# Mutations at the interface of a minibinder and an anti-sigma factor antagonist

The target is a bacterial anti-sigma factor antagonist.

Target sequence: MGIETNAKDGILTIRIRDQRMVDEALLEQLERDVTAMLDKSTEERVILDFESVQFMSSSMLGKLVKIHKQCQGFKVKLKLSGVSPEIREVFKITRLDKLFDLEKDEAAARKAFLKRGIFG

Starting minibinder sequence: MELRPALLYYIIENGKLSLGIVRPKDLSEEEVAEIGLEMFRVIKKHPNVFGPDPNPDPDDPNYIEVPVSEDDSDETVLAKFLAAQ

The predicted pose of the binder on its target:
């Protein structure tokens, strides 16, 4: 299993455990695992955490677009956390930085979700 | 207004390097070529962060693929992306 999950305070955190997101079989399994968690979970706020991810292929970017569409279909608010500055540069070139809410780390993403709930 | 990412593909096959782009509909040919050049630069600048796709299959009618060499100049890369469109 290439992910770890934790549900707390109405937020599901999905942590990617793999450091190198390049192998096709790994990417396919990740997409299936995340989709299964989204379908199974009742949480409407999700953090996908990249803290361990150091290297990825462009195919991973396509998987992220598919995951985004799944979140929209399930009415899930998605935040990405822990994306390295170097990988963020790739997100900017591909315009993925406009598609996703990128937070510094899991704690910041969690705080952002809870701040909205507190004030709203 | 639906935002479409410029999905980029870094491909190595039989020792030959190619860059692929799924072109966003809202960008001109020149803007797409500049994105292709920026990807070429990022791959060279950050070889330990972003790697080649082992089995790319971008089933999209807006996909273009451009063979490049590590030694290509910026002008050559731009010209290749413009010609592919």
């Amino acid at each position: 299993m290439g992910i770890e999950t934790n549900a707390k305070d109405g937020i599901l955190t999905i942590r990617i455990r793999d450091q190198r997101m390049v192998d096709e079989a790994l990417l396919e399994q990740l997409e299936r695992d995340v989709t299964a968690m989204l379908d199974k979970s009742t949480e409407e706020r999700v953090i996908l955490d990249f803290e361990s991810v150091q290297f990825m292929s462009s195919s991973m970017l396509g998987k992220l677009v598919k995951i985004h569409k799944q979140c929209q279909g399930f009415k899930v608010k998605l935040k990405l956390s822990g994306v390295s500055p170097e990988i963020r540069e790739v997100f900017k070139i591909t315009r993925l930085d406009k598609l996703f809410d990128l937070e510094k780390d899991e704690a910041a993403a969690r705080k952002a979700f809870l701040k909205r709930g507190i004030f709203g | 207004m639906e935002l479409r990412p410029a999905l980029l593909y870094y491909i190595i096959e039989n020792g030959k390097l190619s860059l692929g782009i799924v072109r966003p509909k809202d960008l001109s040919e020149e803007e797409v070529a500049e994105i292709g050049l920026e990807m070429f630069r990022v791959i060279k600048k950050h070889p330990n962060v972003f790697g080649p796709d082992p089995n790319p299959d971008p089933d999209d009618p807006n996909y273009i693929e451009v063979p490049v060499s590590e030694d290509d100049s910026d002008e050559t890369v731009l010209a290749k992306f413009l010609a592919a469109q």

All structures and binding changes described here are computed predictions, not laboratory measurements.

## The binder's loops and first strand

Mutating binder alanine 6 to glutamate and valine 49 to methionine yields a far looser predicted binder than the starting design, which is the initial reference. In that design, binder Ala6 lies against target Thr94 and hydrogen bonds to its backbone. Binder Val49 pairs with the backbone of target Met56 and contacts target Glu86 and Ile87. The candidate has no reliable modelled placement, so the loss cannot be traced to either mutation, and both are dropped.

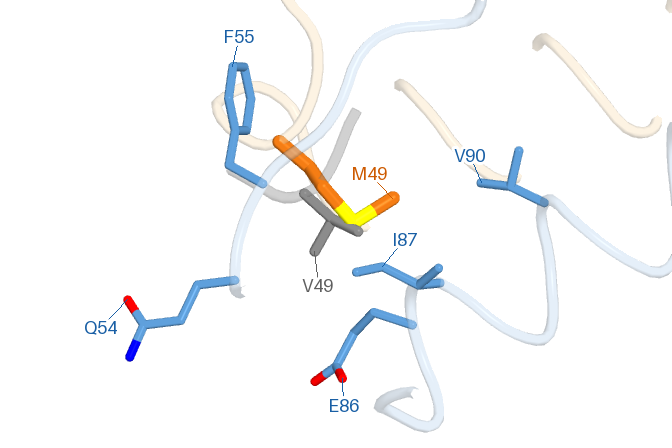
Binder valine 49 to methionine, with the old side chain in gray, the new one in orange, and target residues including Phe55, Glu86 and Ile87 in blue. Each close-up shows one of several predicted models, with close polar atoms joined by dashes; the text goes by what most predictions agree on, which may be fewer bonds.

The mutant with leucine 3 to valine and methionine 39 to phenylalanine is expected to bind more avidly than the reference. Binder Val3 keeps the leucine's contact with target Lys98. On the binder's first helix, Met39 has no steady partner on the target, whereas Phe39 reaches target Ile93, although binder Val42 loses target Glu89. The added hydrophobic contact is a plausible contributor, but neither mutation is tested alone. This candidate becomes the reference.

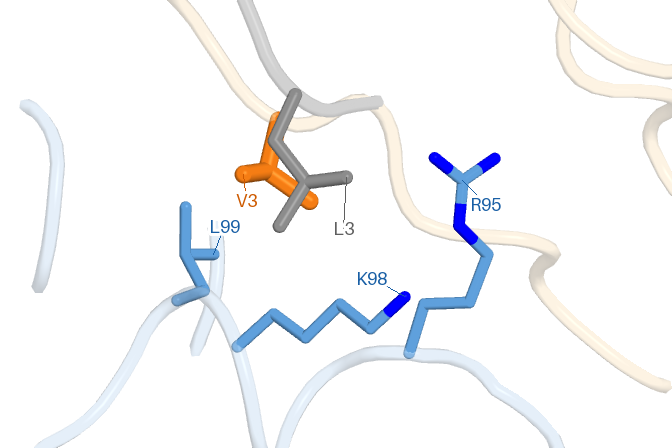
Binder leucine 3 to valine, beside target Arg95, Lys98 and Leu99.

Here phenylalanine 39 to tyrosine, together with phenylalanine 50 to serine, sharply lowers predicted binding. In the reference, binder Phe39 meets target Ile93, and binder Phe50 sits among target Met56, Ser57, Ser58, Leu61 and Val90. Both mutations add polarity against hydrophobic residues, and serine also removes a ring. That may explain the loss, but the candidate's position is too uncertain to show new contacts. The reference stands.

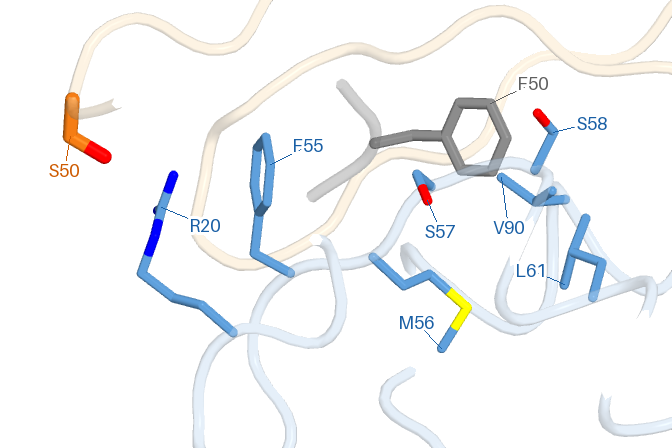
Binder phenylalanine 50 to serine, overlaid on the reference pose near target Met56, Leu61 and Val90.

Glycine 51 to tryptophan yields a binder predicted to be about equivalent to the reference. The backbone hydrogen bond to target Met56 persists, and the new ring rests against target Val22 and Phe55. There appears to be room for a large side chain, but the extra contact brings no clear benefit, and glycine is retained.

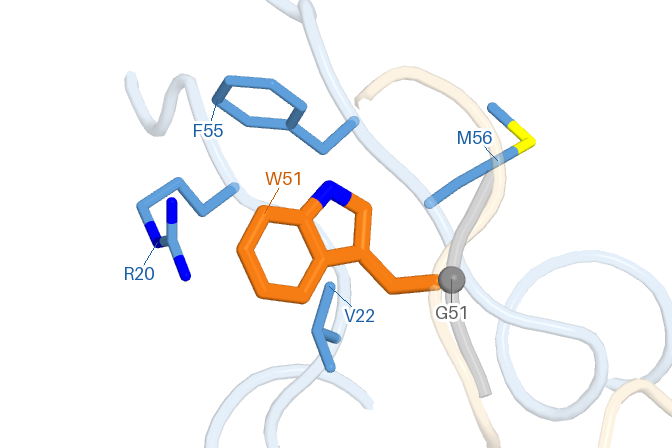
Binder glycine 51 to tryptophan, with target Val22, Phe55 and Met56.

The mutant with leucine 8 to glutamine and histidine 46 to threonine is expected to bind far less avidly than the reference. Leu8, on the binder's first strand, contacts target Ile93 and Thr94. Binder His46 lies against target Glu86 and hydrogen bonds to target Glu89. Glutamine may be too polar and threonine too short to replace them, though no dependable model of the complex supports either explanation. Neither mutation is kept.

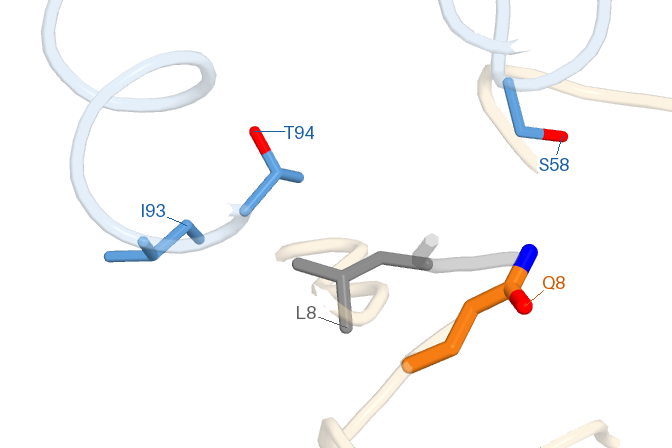
Binder leucine 8 to glutamine, overlaid on the reference pose near target Ser58, Ile93 and Thr94.

## The binder's first helix and surrounding loops

Here valine 42 to phenylalanine raises predicted binding. The valine reaches only target Ile93, while the ring spans target Glu89, Val90 and Ile93, probably covering this helical surface more fully. Elsewhere, binder Val3 gains target Leu99 and binder Pro54 gains target Val22. The improvement comes despite the loss of binder Lys45's salt bridge to target Glu89 and of binder Ala6's packing against target Thr94. Phe42 is carried forward.

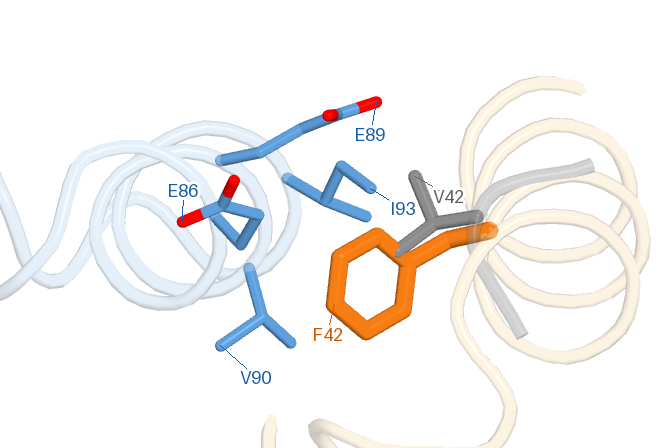
Binder valine 42 to phenylalanine, facing target Glu89, Val90 and Ile93.

Isoleucine 35 to phenylalanine, on the same helix, yields a looser predicted binder. The isoleucine only grazes target Ile93, whereas the ring lies against target Arg95, and binder Ala6 regains its packing with target Thr94. These contacts do not explain the decline, and Ile35 stays.

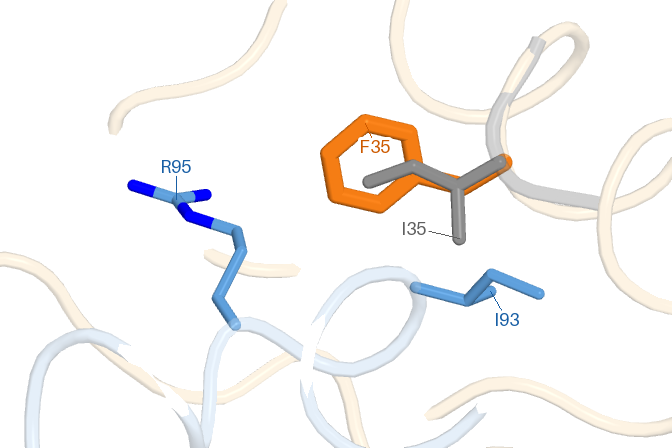
Binder isoleucine 35 to phenylalanine, near target Ile93 and Arg95.

The mutant with phenylalanine 50 to tyrosine and aspartate 53 to serine is expected to bind less avidly than the reference. Binder Tyr50 keeps the ring's contacts and adds a hydrogen bond to the backbone of target Ser58. Binder Ser53 also bonds to target Ser58, giving up the aspartate's bonds to target Ser59. Meanwhile, binder Leu8 and His46 lose their hydrogen bonds to target Ser58 and Glu89, respectively, and binder Val49 loses target Ile87. The new bonds apparently fail to compensate, and both mutations are dropped.

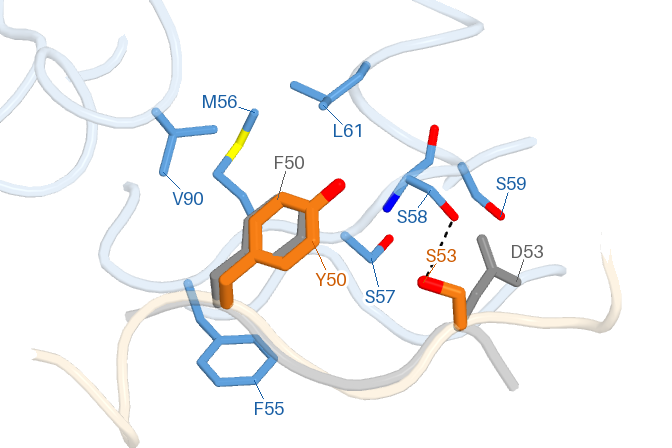
Binder phenylalanine 50 to tyrosine and aspartate 53 to serine, with target Met56, Ser58, Ser59, Leu61 and Val90.

Here arginine 4 to glutamate, combined with glutamate 38 to lysine, raises predicted binding. Both positions keep their contacts: binder residue 4 hydrogen bonds through its backbone to target Arg95, and binder residue 38 rests on target Ile93. Binder Ala6 gains packing with target Thr94 and binder Pro24 with target Arg95, while binder Val3 loses target Leu99. Replacing a positive charge with a negative one near target Arg95 may help, but the two effects are not separated. Both mutations enter the reference.

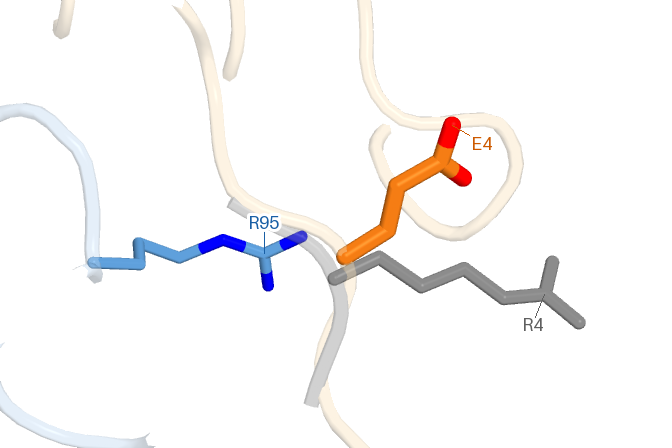
Binder arginine 4 to glutamate, beside target Arg95.

## Contacts around target Arg95 and Met56

Leucine 27 to glutamate, applied with valine 49 to threonine, yields a looser predicted binder. Binder Glu27 replaces packing against target Arg95 with a salt bridge, and binder Thr49 keeps the valine's contacts. Target Ser58 gains contact with binder Phe50 and Asp53 but loses binder Tyr9. Binder Ala6 and Leu7 also lose packing with target Thr94 and Leu61, respectively. The cost of stripping water from the new polar groups may outweigh the salt bridge. The reference is unchanged.

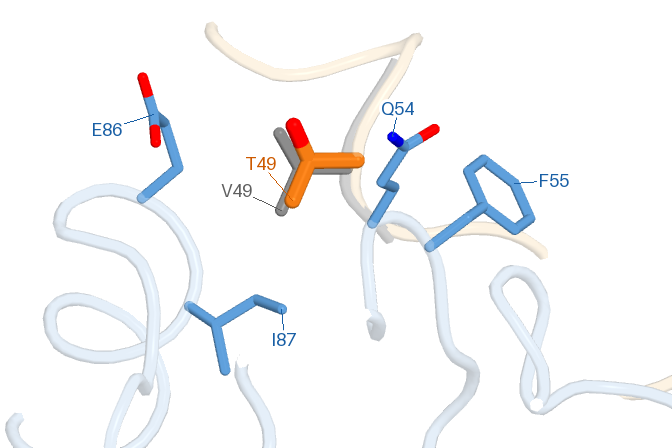
Binder valine 49 to threonine, near target Phe55, Glu86 and Ile87.

The mutant with valine 3 to aspartate and valine 49 to leucine is expected to bind less avidly than the reference. Binder Asp3 adds salt bridges to target Arg95 and Lys98. Binder Leu49 keeps the backbone bond to target Met56 but loses target Ile87. Binder His46 also loses its bond to target Glu89, and binder Pro54 leaves target Val22. A poorer fit of this loop could offset the charge pairing, although either mutation may be responsible. Neither is retained.

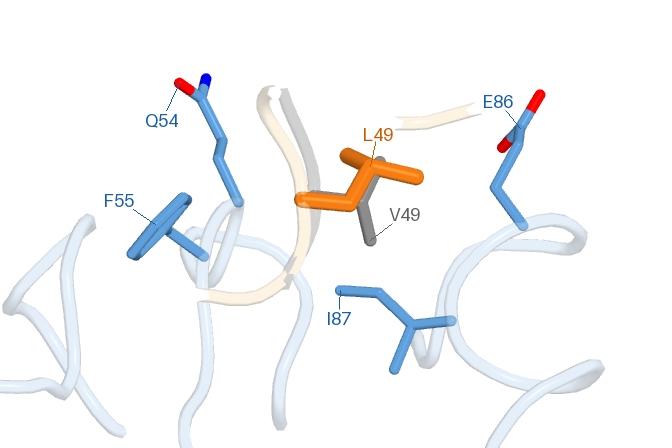
Binder valine 49 to leucine, with target Phe55, Glu86 and Ile87.

Here phenylalanine 50 to alanine greatly lowers predicted binding. The ring's contacts with target Met56, Ser57, Leu61 and Val90 disappear, and alanine merely brushes target Phe55. Binder Asp53 gains target Ser58, but binder Leu7 and Pro24 lose target Leu61 and Arg95, respectively, and binder His46 loses its hydrogen bond. This isolated change suggests that the ring anchors the wider interface. Phe50 stays.

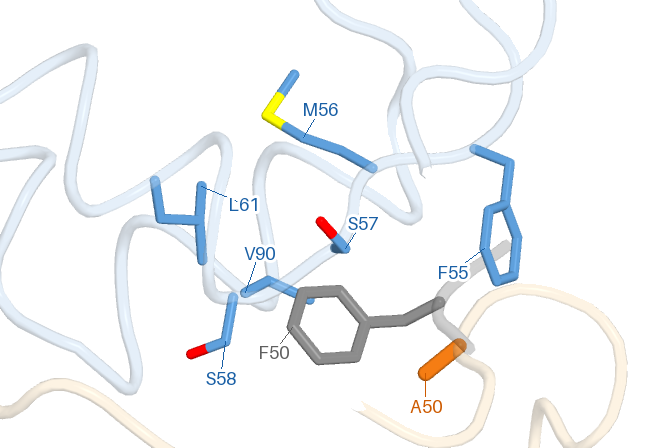
Binder phenylalanine 50 to alanine, among target Phe55, Met56, Leu61 and Val90.

Asparagine 48 to methionine yields a looser predicted binder. Either side chain makes only glancing contact with target Gln54 and Phe55, so direct contacts do not explain the result. The effect may be indirect: binder His46 loses its bond to target Glu89, and binder Val49 and Ala6 lose packing with target Ile87 and Thr94, respectively, although binder Asp53 gains target Ser58. Asn48 is retained.

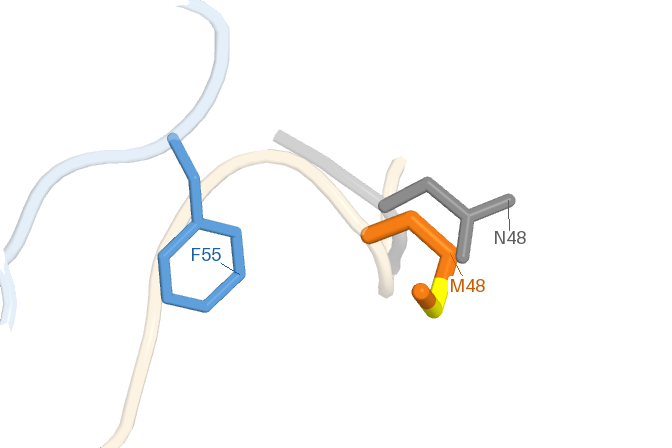
Binder asparagine 48 to methionine, beside target Phe55.

## Contacts around target Thr94 and Ser58

The alanine 6 to leucine mutant is expected to bind less avidly than the reference. Leucine preserves the interactions with target Thr94 and also reaches target Arg95, and binder Phe50 gains target Ser58. However, the neighbouring binder residues Leu7, Leu8 and Tyr9 lose target Leu61, Ile93 and Ser58, respectively. A larger side chain may displace this segment, and Ala6 stays.

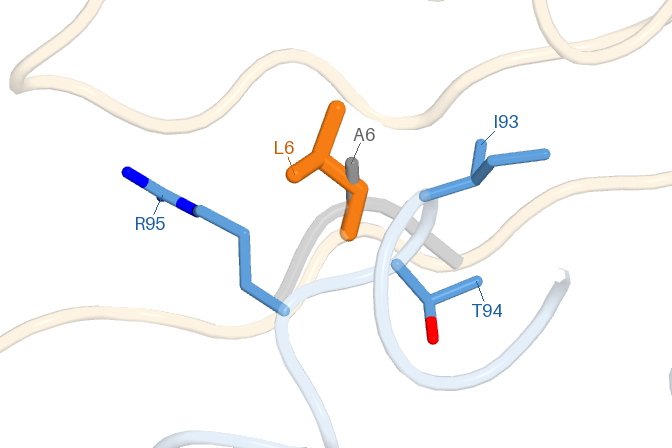
Binder alanine 6 to leucine, with target Ile93, Thr94 and Arg95.

Here aspartate 53 to leucine lowers predicted binding. The aspartate hydrogen bonds to the backbone and side chain of target Ser59. A leucine side chain cannot do so and only skims target Val22 and Ser57 through Ser59, which probably accounts for the decline. Binder Pro54 gains target Ser59, but binder Pro24, His46 and Val49 lose interactions with target Arg95, Glu89 and Ile87, respectively. The mutation is dropped.

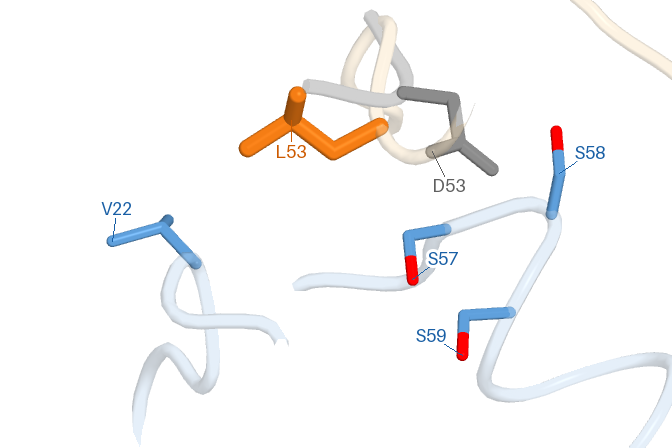
Binder aspartate 53 to leucine, near target Val22, Ser57, Ser58 and Ser59.

Leucine 8 to valine yields a tighter predicted binder. Valine gives up target Ile93 but keeps the backbone hydrogen bond to target Ser58 and the contact with target Thr94. Binder Leu7 gains target Val65, and binder Phe39 gains target Val90. Valine is compact, nonpolar and well suited to strands, and it may let nearby residues settle against the target. This candidate becomes the reference.

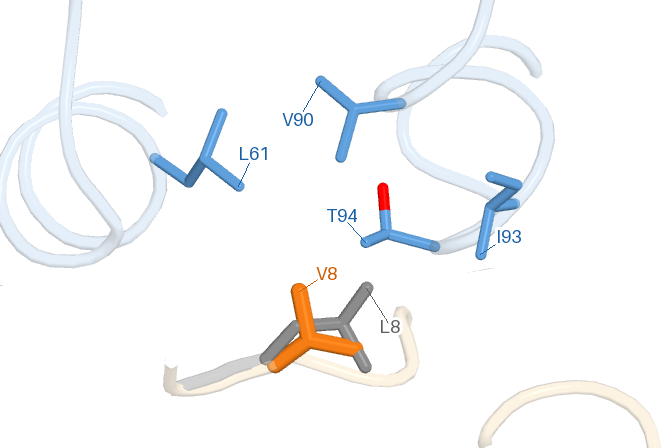
Binder leucine 8 to valine, with target Leu61, Val90, Ile93 and Thr94.

## The whole interface

The best design overall carries leucine 3 to valine, arginine 4 to glutamate, leucine 8 to valine, glutamate 38 to lysine, methionine 39 to phenylalanine and valine 42 to phenylalanine. It is predicted to bind far better than the starting design, and its interface is modelled with confidence.

Final sequence: MEVEPALVYYIIENGKLSLGIVRPKDLSEEEVAEIGLKFFRFIKKHPNVFGPDPNPDPDDPNYIEVPVSEDDSDETVLAKFLAAQ

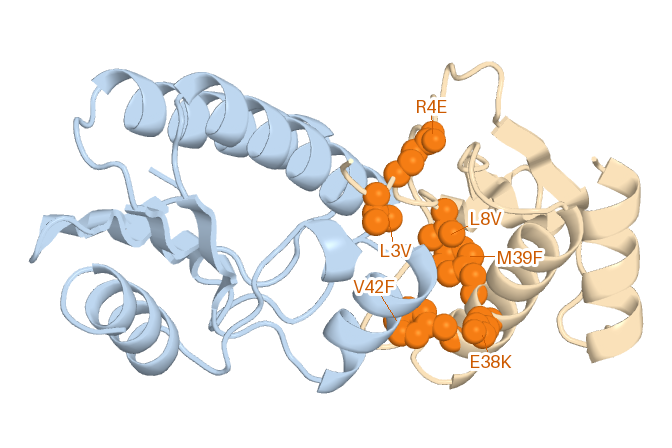
The final complex, with the target in pale blue, the binder in pale orange and the side chains that differ from the start as orange spheres.

The predictions favor a binder that covers target Met56, Leu61, Val90 and Ile93 with hydrophobic side chains. Single mutations support phenylalanine at binder positions 50 and 42 and a compact valine at 8. Binder Phe39 with Val3, and Glu4 with Lys38, are supported only as pairs.

Around this core, the predictions favor a small alanine at binder position 6 beside target Thr94, an aspartate at 53 to bond with target Ser59, and the original Ile35 and Asn48. The best design also keeps binder His46 bonded to target Glu89, and binder Val49 and Gly51 paired with the backbone of target Met56, although His46 and Val49 are never mutated alone.

The clearest change to avoid is removal of the ring at binder position 50. Added bulk at 6 or 35 and leucine at 53 are also disfavored. New salt bridges to target Arg95 or Lys98 do not ensure better predicted binding when contacts elsewhere are lost.